A minibinder against nickel superoxide dismutase from Chloroflexota

The surface that the binder covered on this nickel superoxide dismutase from Chloroflexota was a mostly helical face, bordered by loops and lined with a mixture of apolar and charged side chains. All structures here were computed, as was every verdict on whether a change helped, harmed or left binding alone; nothing was measured.

Target sequence: MFNPIGWTKPEIAQAHCDIPCGIYDPVSAKIAAQTVQKMVLRMQALERPGDGDAAGFADYANKIARYVEVKEQHAETCKHELAVLWADYGWPNTPAGFDVHATFNSAIKLAGQCKQNVDMAKCEELVSACDAIAAAFWATKGETYSDPHSAARYGS

Starting binder sequence: MDLFEFAEYLAEQEFFNYYFGIVFEYAVNIAKNISEEEKKKLEEALHDLLKEALYIMEKYSKYYDDEDYEEYEKYKEEIKEYIESQ

This is the structural model for those sequences.
Amino acid sequence: MFNPIGWTKPEIAQAHCDIPCGIYDPVSAKIAAQTVQKMVLRMQALERPGDGDAAGFADYANKIARYVEVKEQHAETCKHELAVLWADYGWPNTPAGFDVHATFNSAIKLAGQCKQNVDMAKCEELVSACDAIAAAFWATKGETYSDPHSAARYGS
Amino acid sequence: MDLFEFAEYLAEQEFFNYYFGIVFEYAVNIAKNISEEEKKKLEEALHDLLKEALYIMEKYSKYYDDEDYEEYEKYKEEIKEYIESQ
């Protein structure tokens, strides 16, 4: 049995009953990953205060701290949504060549790396991993995956 | 250790979020060229940032894998000890 990173296994497992959560969609993980990307973009675009501007520094530091907290929160949300999908979906009819355990393990590690760093390349890798997972998920249902609003959600 | 020396130490650590490290380093650089009145305001802002960093680290530390957890706990404890020593 898979134990989501950072959760206490016995207490999570004890919540099981005859009525499992039956609604799964990888988009929740992708939206969280795109929120992490958005925070990196905002942090990198933020203007630094000029020399001798202590009040400007206070405002800058406050904004960075707020962006970092949102990034931490949504990186954890992304890991959580991936872990739930990995542990609970069961992965029926898995497409040929899709290694469920390797893919989810790698994606969760990417989310952790995005949490600790301001790294747009890692964020792009995480979003790509979420897209690969989503494509595999919808293939298990006989559907073709697309996310036509992805760019509009991310925006600048 | 004074606040700017601690901030410089933290800024040198690869573990920290890059933008936290940049902010710590920038505060150290600004402090060299301002009045004592403005430096006091900068110290207050930097102290608040340390408290926010500690808050974030405490809130999210339980979700790290074993390798990241040890390093996260190390710096979390260093910041906590510094704040408590003030």

Each candidate carried one or more swaps in the binder and was compared with the parent, the best design up to that point. The first parent was the starting design, which could not be placed on the target with confidence, so its residues had no assignable contacts.

The first candidate made the swap V23W in the binder's second helix. It was a poorer predicted binder than the parent and was dropped. The much larger aromatic side chain brought no dependable pose, leaving no contacts to explain the loss.

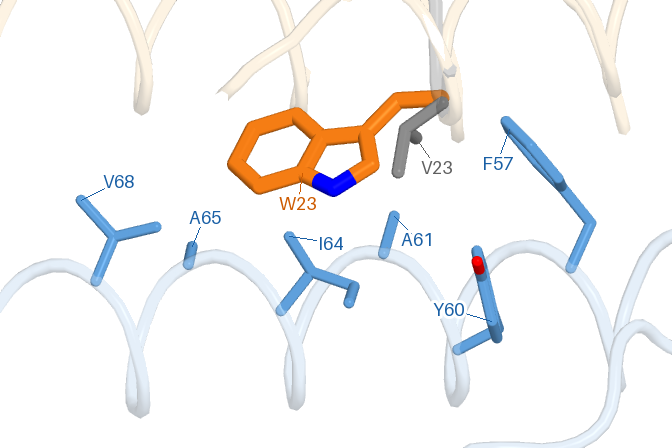
V23W near target F57, Y60, A61 and I64, with the old side chain in gray, the new one in orange and target residues in blue. These views use one predicted model apiece and draw its polar contacts as dashes; the discussion ignores those that don't recur across predictions.

The next paired I34V, in a binder loop, with E38W in the third helix. Predicted binding was reduced. Shortening one apolar side chain and trading an acid for a large ring left the placement uncertain, and neither swap could be blamed separately.

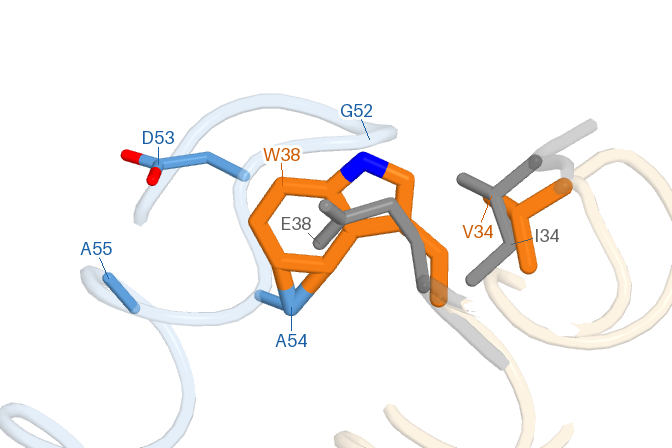
I34V and E38W with target G52, D53, A54 and A55.

K62G and Y64F changed two binder loop residues, neither with a known partner on the target. Together they were predicted to weaken binding. Glycine removed a positive charge and allowed more backbone freedom, while phenylalanine removed a hydroxyl, but without a reliable pose the cause stayed unknown.

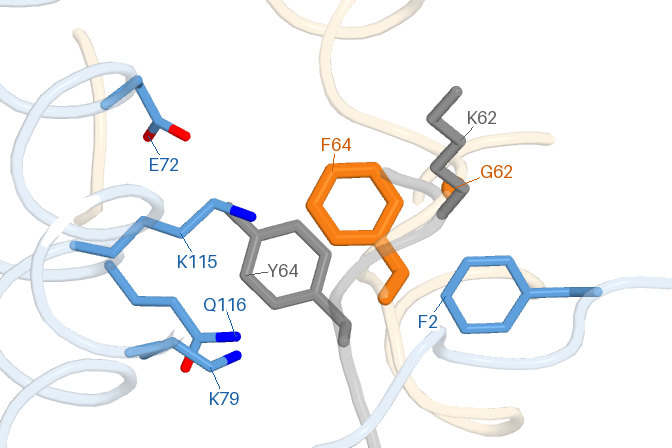
K62G and Y64F with target F2, E72, K79, K115 and Q116.

Another candidate combined I30G in the binder's second helix with Y72W in its fourth. The result was a predicted loss, again with no settled position on the target. Glycine tends to destabilize helices and offers no side chain for burial, which may have contributed.

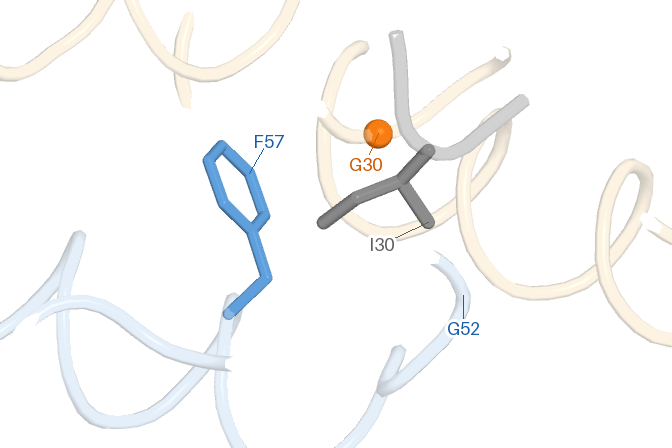
I30G beside target G52 and F57.

Y60W enlarged an aromatic residue in a binder loop, and D68T removed an acid from the fourth helix. This too was a poorer predicted binder. Neither new residue could be assigned a contact, so the reason was unclear.

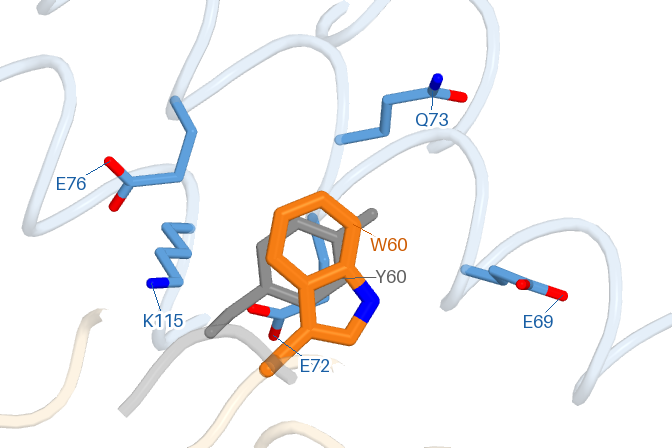
Y60W with target E69, E72, Q73, E76 and K115.

I56L, in the binder's third helix, was then tested with Y60V. Predicted binding fell. The first swap only rearranged an apolar side chain and the second removed a whole ring, but the uncertain placement gave no way to tell which mattered.

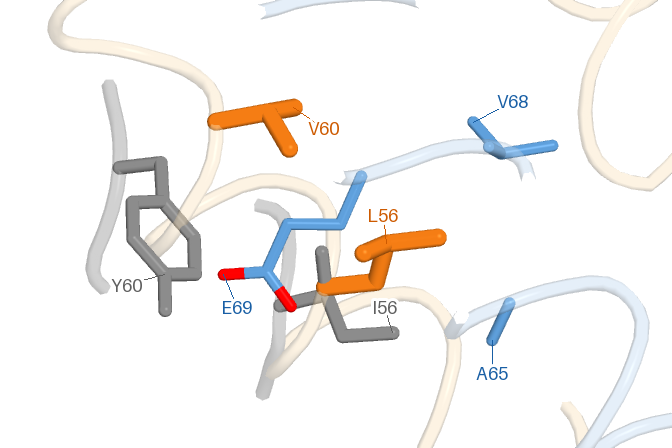
I56L and Y60V near target A65, V68 and E69, with the old binder laid onto the new pose.

Y60V appeared again, this time with F16S in a binder loop. The pair was predicted to weaken binding, and the model still could not seat the binder. Both swaps gave up aromatic surface, although no contacts tied that to the outcome.

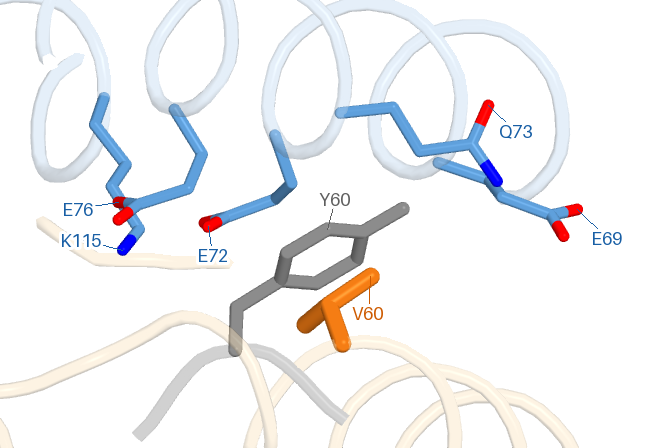
Y60V with target E69, E72, Q73, E76 and K115.

Y26F alone removed a hydroxyl from the binder's second helix, where the tyrosine had no assignable contacts. Predicted binding was essentially unchanged, and the starting design remained the parent. This candidate did have a credible pose, with binder F26 resting against target R48, F57 and Y60, but those contacts brought no clear overall advantage.

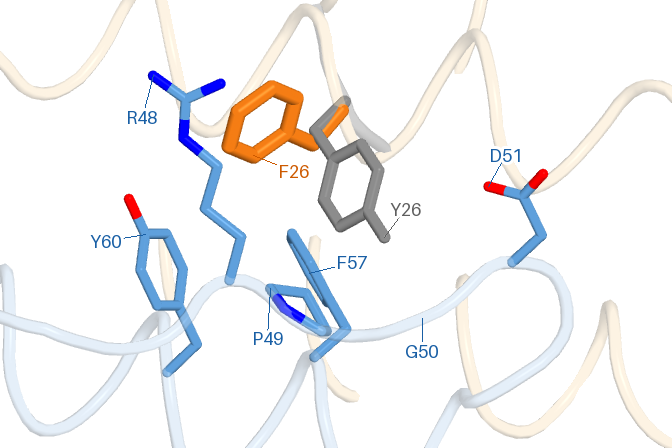
Y26F among target R48, P49, F57 and Y60.

The next candidate joined Y19S in the binder's second helix to I34A in a loop, both at positions with no known contacts in the parent. It was a better predicted binder and became the new parent. The binder now had a defined pose, in which its S19 lay against target V68 and hydrogen-bonded to target K71, while its A34 made no lasting contact. A small polar residue may have let the helix approach where tyrosine was too bulky, though the two swaps were not tested apart.

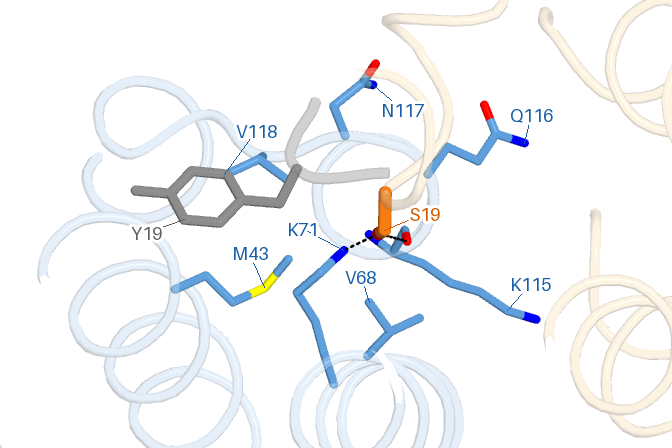
Y19S near target V68, K71, K115 and Q116, with the old binder laid onto the new pose.

I30N and Y69K came next. In the parent, binder I30 lay against target G52 and F57, whereas binder Y69, in the fourth helix, had no consistent partner. The modelled interface deteriorated, and the pose became uncertain. Asparagine is a poor match for a phenyl ring, and the earlier loss with glycine also fitted a need for an apolar side chain at binder position 30. In both cases, however, a second swap shared the responsibility.

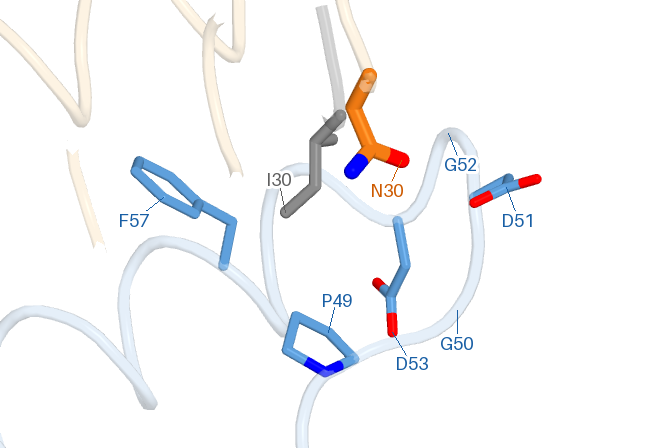
I30N with target P49, G52, D53 and F57.

A34D and K62F altered two binder loop residues: A34, which made no regular contact, and K62, which only grazed target N3. The predicted loss was large, and the binder no longer had a dependable placement. Such sparse original contacts did not explain it. An effect on the shape of either loop was possible.

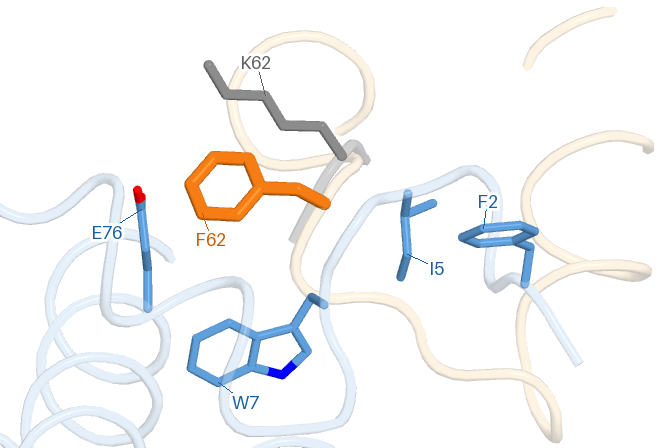
K62F with target F2, I5, W7 and E76.

V23E was combined with Y60F. Binder V23 sat against target F57, A61 and I64. Binder Y60 lay along target E69, E72 and Q73 and made a backbone hydrogen bond to target K115. Predicted binding was greatly reduced, with no trustworthy pose left. Burying a carboxylate among apolar residues was probably costly, and phenylalanine lacked a hydroxyl to offer the polar surroundings of binder position 60. Either swap, or both, could have been responsible.

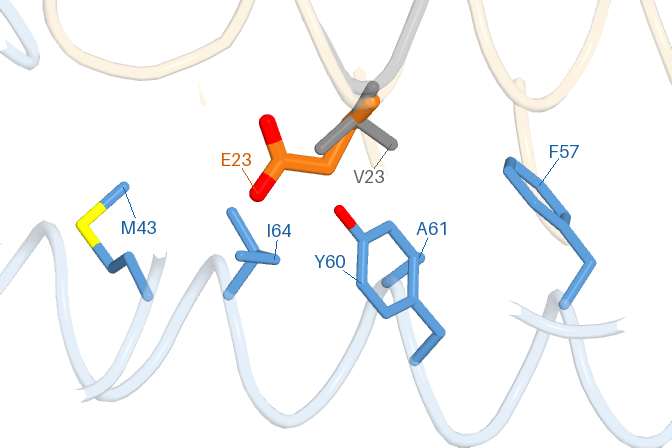
V23E near target F57, Y60, A61 and I64, with the variant laid onto the earlier design's pose.

K62E, on its own, reversed the charge of the binder loop residue that brushed target N3. It was predicted to strengthen binding and was carried forward. Binder E62 made no persistent contact with the target, so no direct interaction accounted for the gain. Glycine and phenylalanine here had both belonged to losing pairs, which suggested, without proving, that glutamate offered something beyond removal of the lysine.

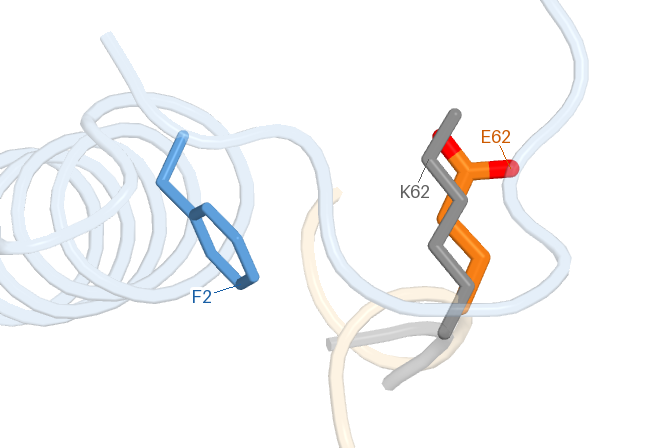
K62E near target F2.

The following candidate carried Y18F in the binder's second helix and E52K in its third. Binder Y18 made only glancing contact with target Q116, and binder E52 sat close to the like charge of target E69. Predicted binding improved, and both swaps were kept. Binder F18 still just skimmed target Q116, but binder K52 hydrogen-bonded to target N62 and leaned on target A65. Binder E62 also came to rest against target E76. Replacing a repulsive acid with a hydrogen-bond donor was the likeliest explanation, although E52K was never tested alone.

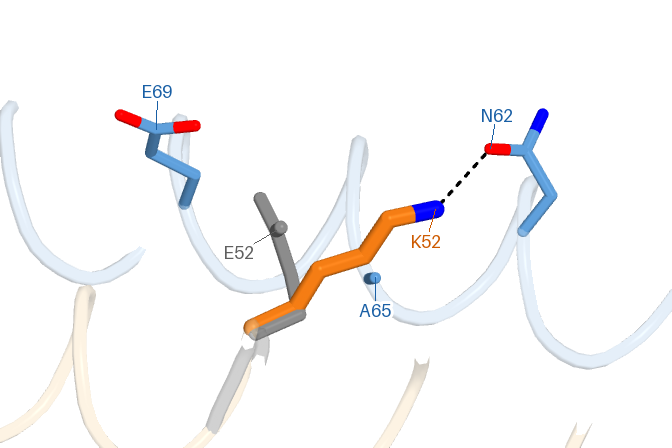
E52K with target N62, A65 and E69.

I30M and S61D were tried together. Binder I30 now touched target F57, and binder S61, in a loop, made a backbone hydrogen bond to target E76. The modelled interface improved, and this candidate became the parent. Binder M30 kept the contact with target F57 and also reached target P49, while binder D61 preserved the backbone bond. A longer, flexible apolar side chain plausibly covered this patch better, consistent with the losses involving glycine and asparagine, but a contribution from S61D could not be excluded.

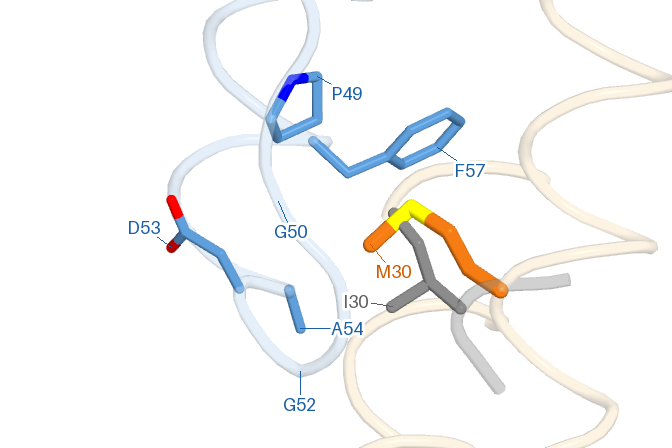
I30M with target P49, G52, A54 and F57.

V23P was paired with Y75L. Binder V23 was nestled against target F57, Y60, A61 and I64, while binder Y75, in the fourth helix, had no stable contact. The pair gave a predicted gain and was retained. Binder P23 touched only target Y60, and binder L75 stayed out of the interface.

Contacts shifted elsewhere as well. Binder N17 gained a hydrogen bond to target E72 and a contact with target Q116, and binder F18 formed a backbone-to-backbone hydrogen bond with that same glutamine. Binder F20 lost its contacts with target I64 and A65, and binder E62 lost a backbone hydrogen bond to target K79. Proline, which constrains the backbone, may have reseated this end of the second helix. Being compact and uncharged, it also differed from the tryptophan and glutamate of the earlier losing candidates, though Y75L might have played a part.

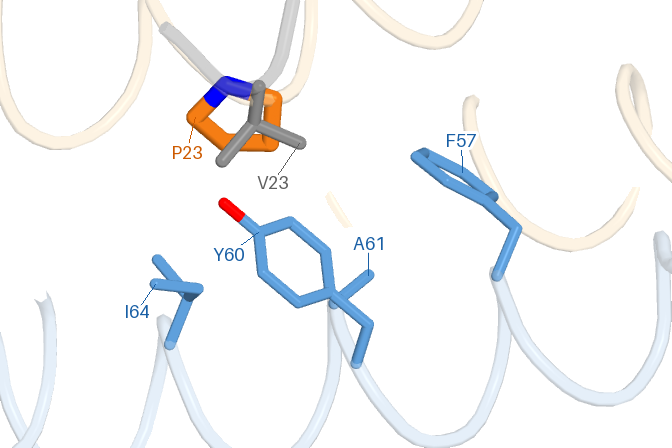
V23P with target F57, Y60, A61 and I64.

A45I enlarged a residue in the binder's third helix that lay against target F57 and A58. It was predicted to weaken binding and was not kept. Binder I45 retained those partners and added target A54, and binder F20 regained target A65. However, binder M30 lost target P49, binder E38 lost its hydrogen bond to the backbone of target A54, and binder K52 lost its bond to target N62. The branched side chain probably acted as a wedge, gaining local contact while displacing the helices around it.

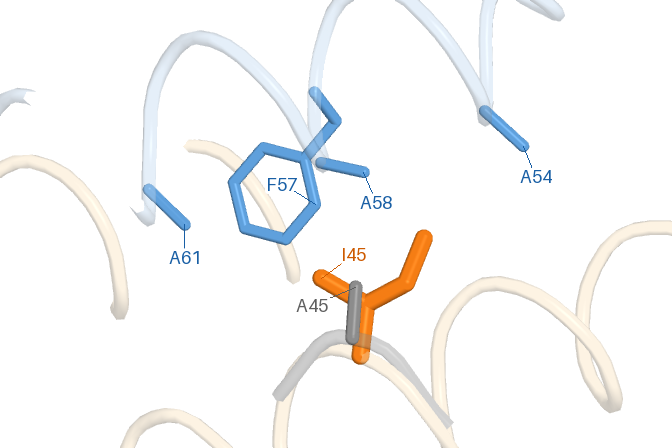
A45I with target A54, F57, A58 and A61.

The best design overall was therefore the one made by V23P and Y75L. It carried Y18F, Y19S, V23P, I30M, I34A, E52K, S61D, K62E and Y75L, had a confidently modelled interface, and was a far better predicted binder than the starting design.

Final binder sequence: MDLFEFAEYLAEQEFFNFSFGIPFEYAVNMAKNASEEEKKKLEEALHDLLKKALYIMEKYDEYYDDEDYEEYEKLKEEIKEYIESQ

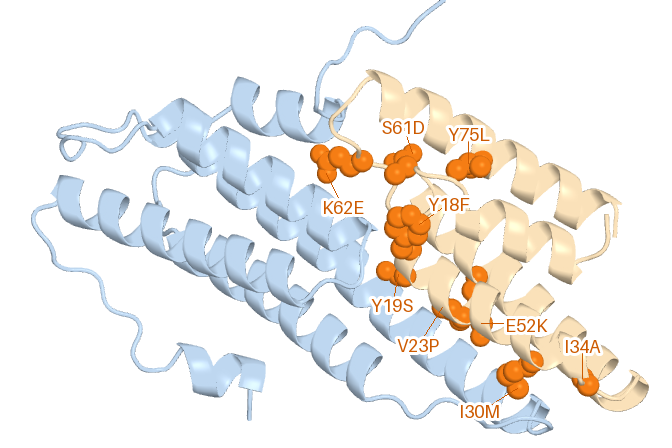
The whole final complex, with the target in pale blue, the binder in pale orange and the side chains that differ from the start as orange spheres.

Taken together, the predictions favored close apolar packing around target F57, supplied by binder A27, M30, L42 and A45. Binder Y26 and M30 extended this cover to target P49, and binder L49 met target A61. A flexible apolar side chain suited binder position 30, a compact uncharged one suited position 23 beside target Y60, and alanine was preferred to isoleucine at position 45.

Farther along the target helix, the predictions favored a mix of packing and polar bonds. Binder S19, F20 and I56 surrounded target V68, with the small serine also bonding to target K71 and binder N17 to target E72. Near the acidic target E69, the preferred residues were lysine at binder position 52, bonded to target N62, and binder K59, which formed a salt bridge with the acid. Binder Y60 hydrogen-bonded to target E69 and lay along target E72, Q73 and E76. Every candidate that replaced this tyrosine was a predicted loss, though each carried another swap. Glutamate was favored at binder position 62 despite ending up near target E76, for reasons the contacts did not reveal.

What the predictions argued against, mostly on evidence from paired swaps, was charge or great bulk at binder position 23, glycine or asparagine at 30, tyrosine at 19 and an acid at 52. Extra bulk at binder position 45 was disfavored even on its own.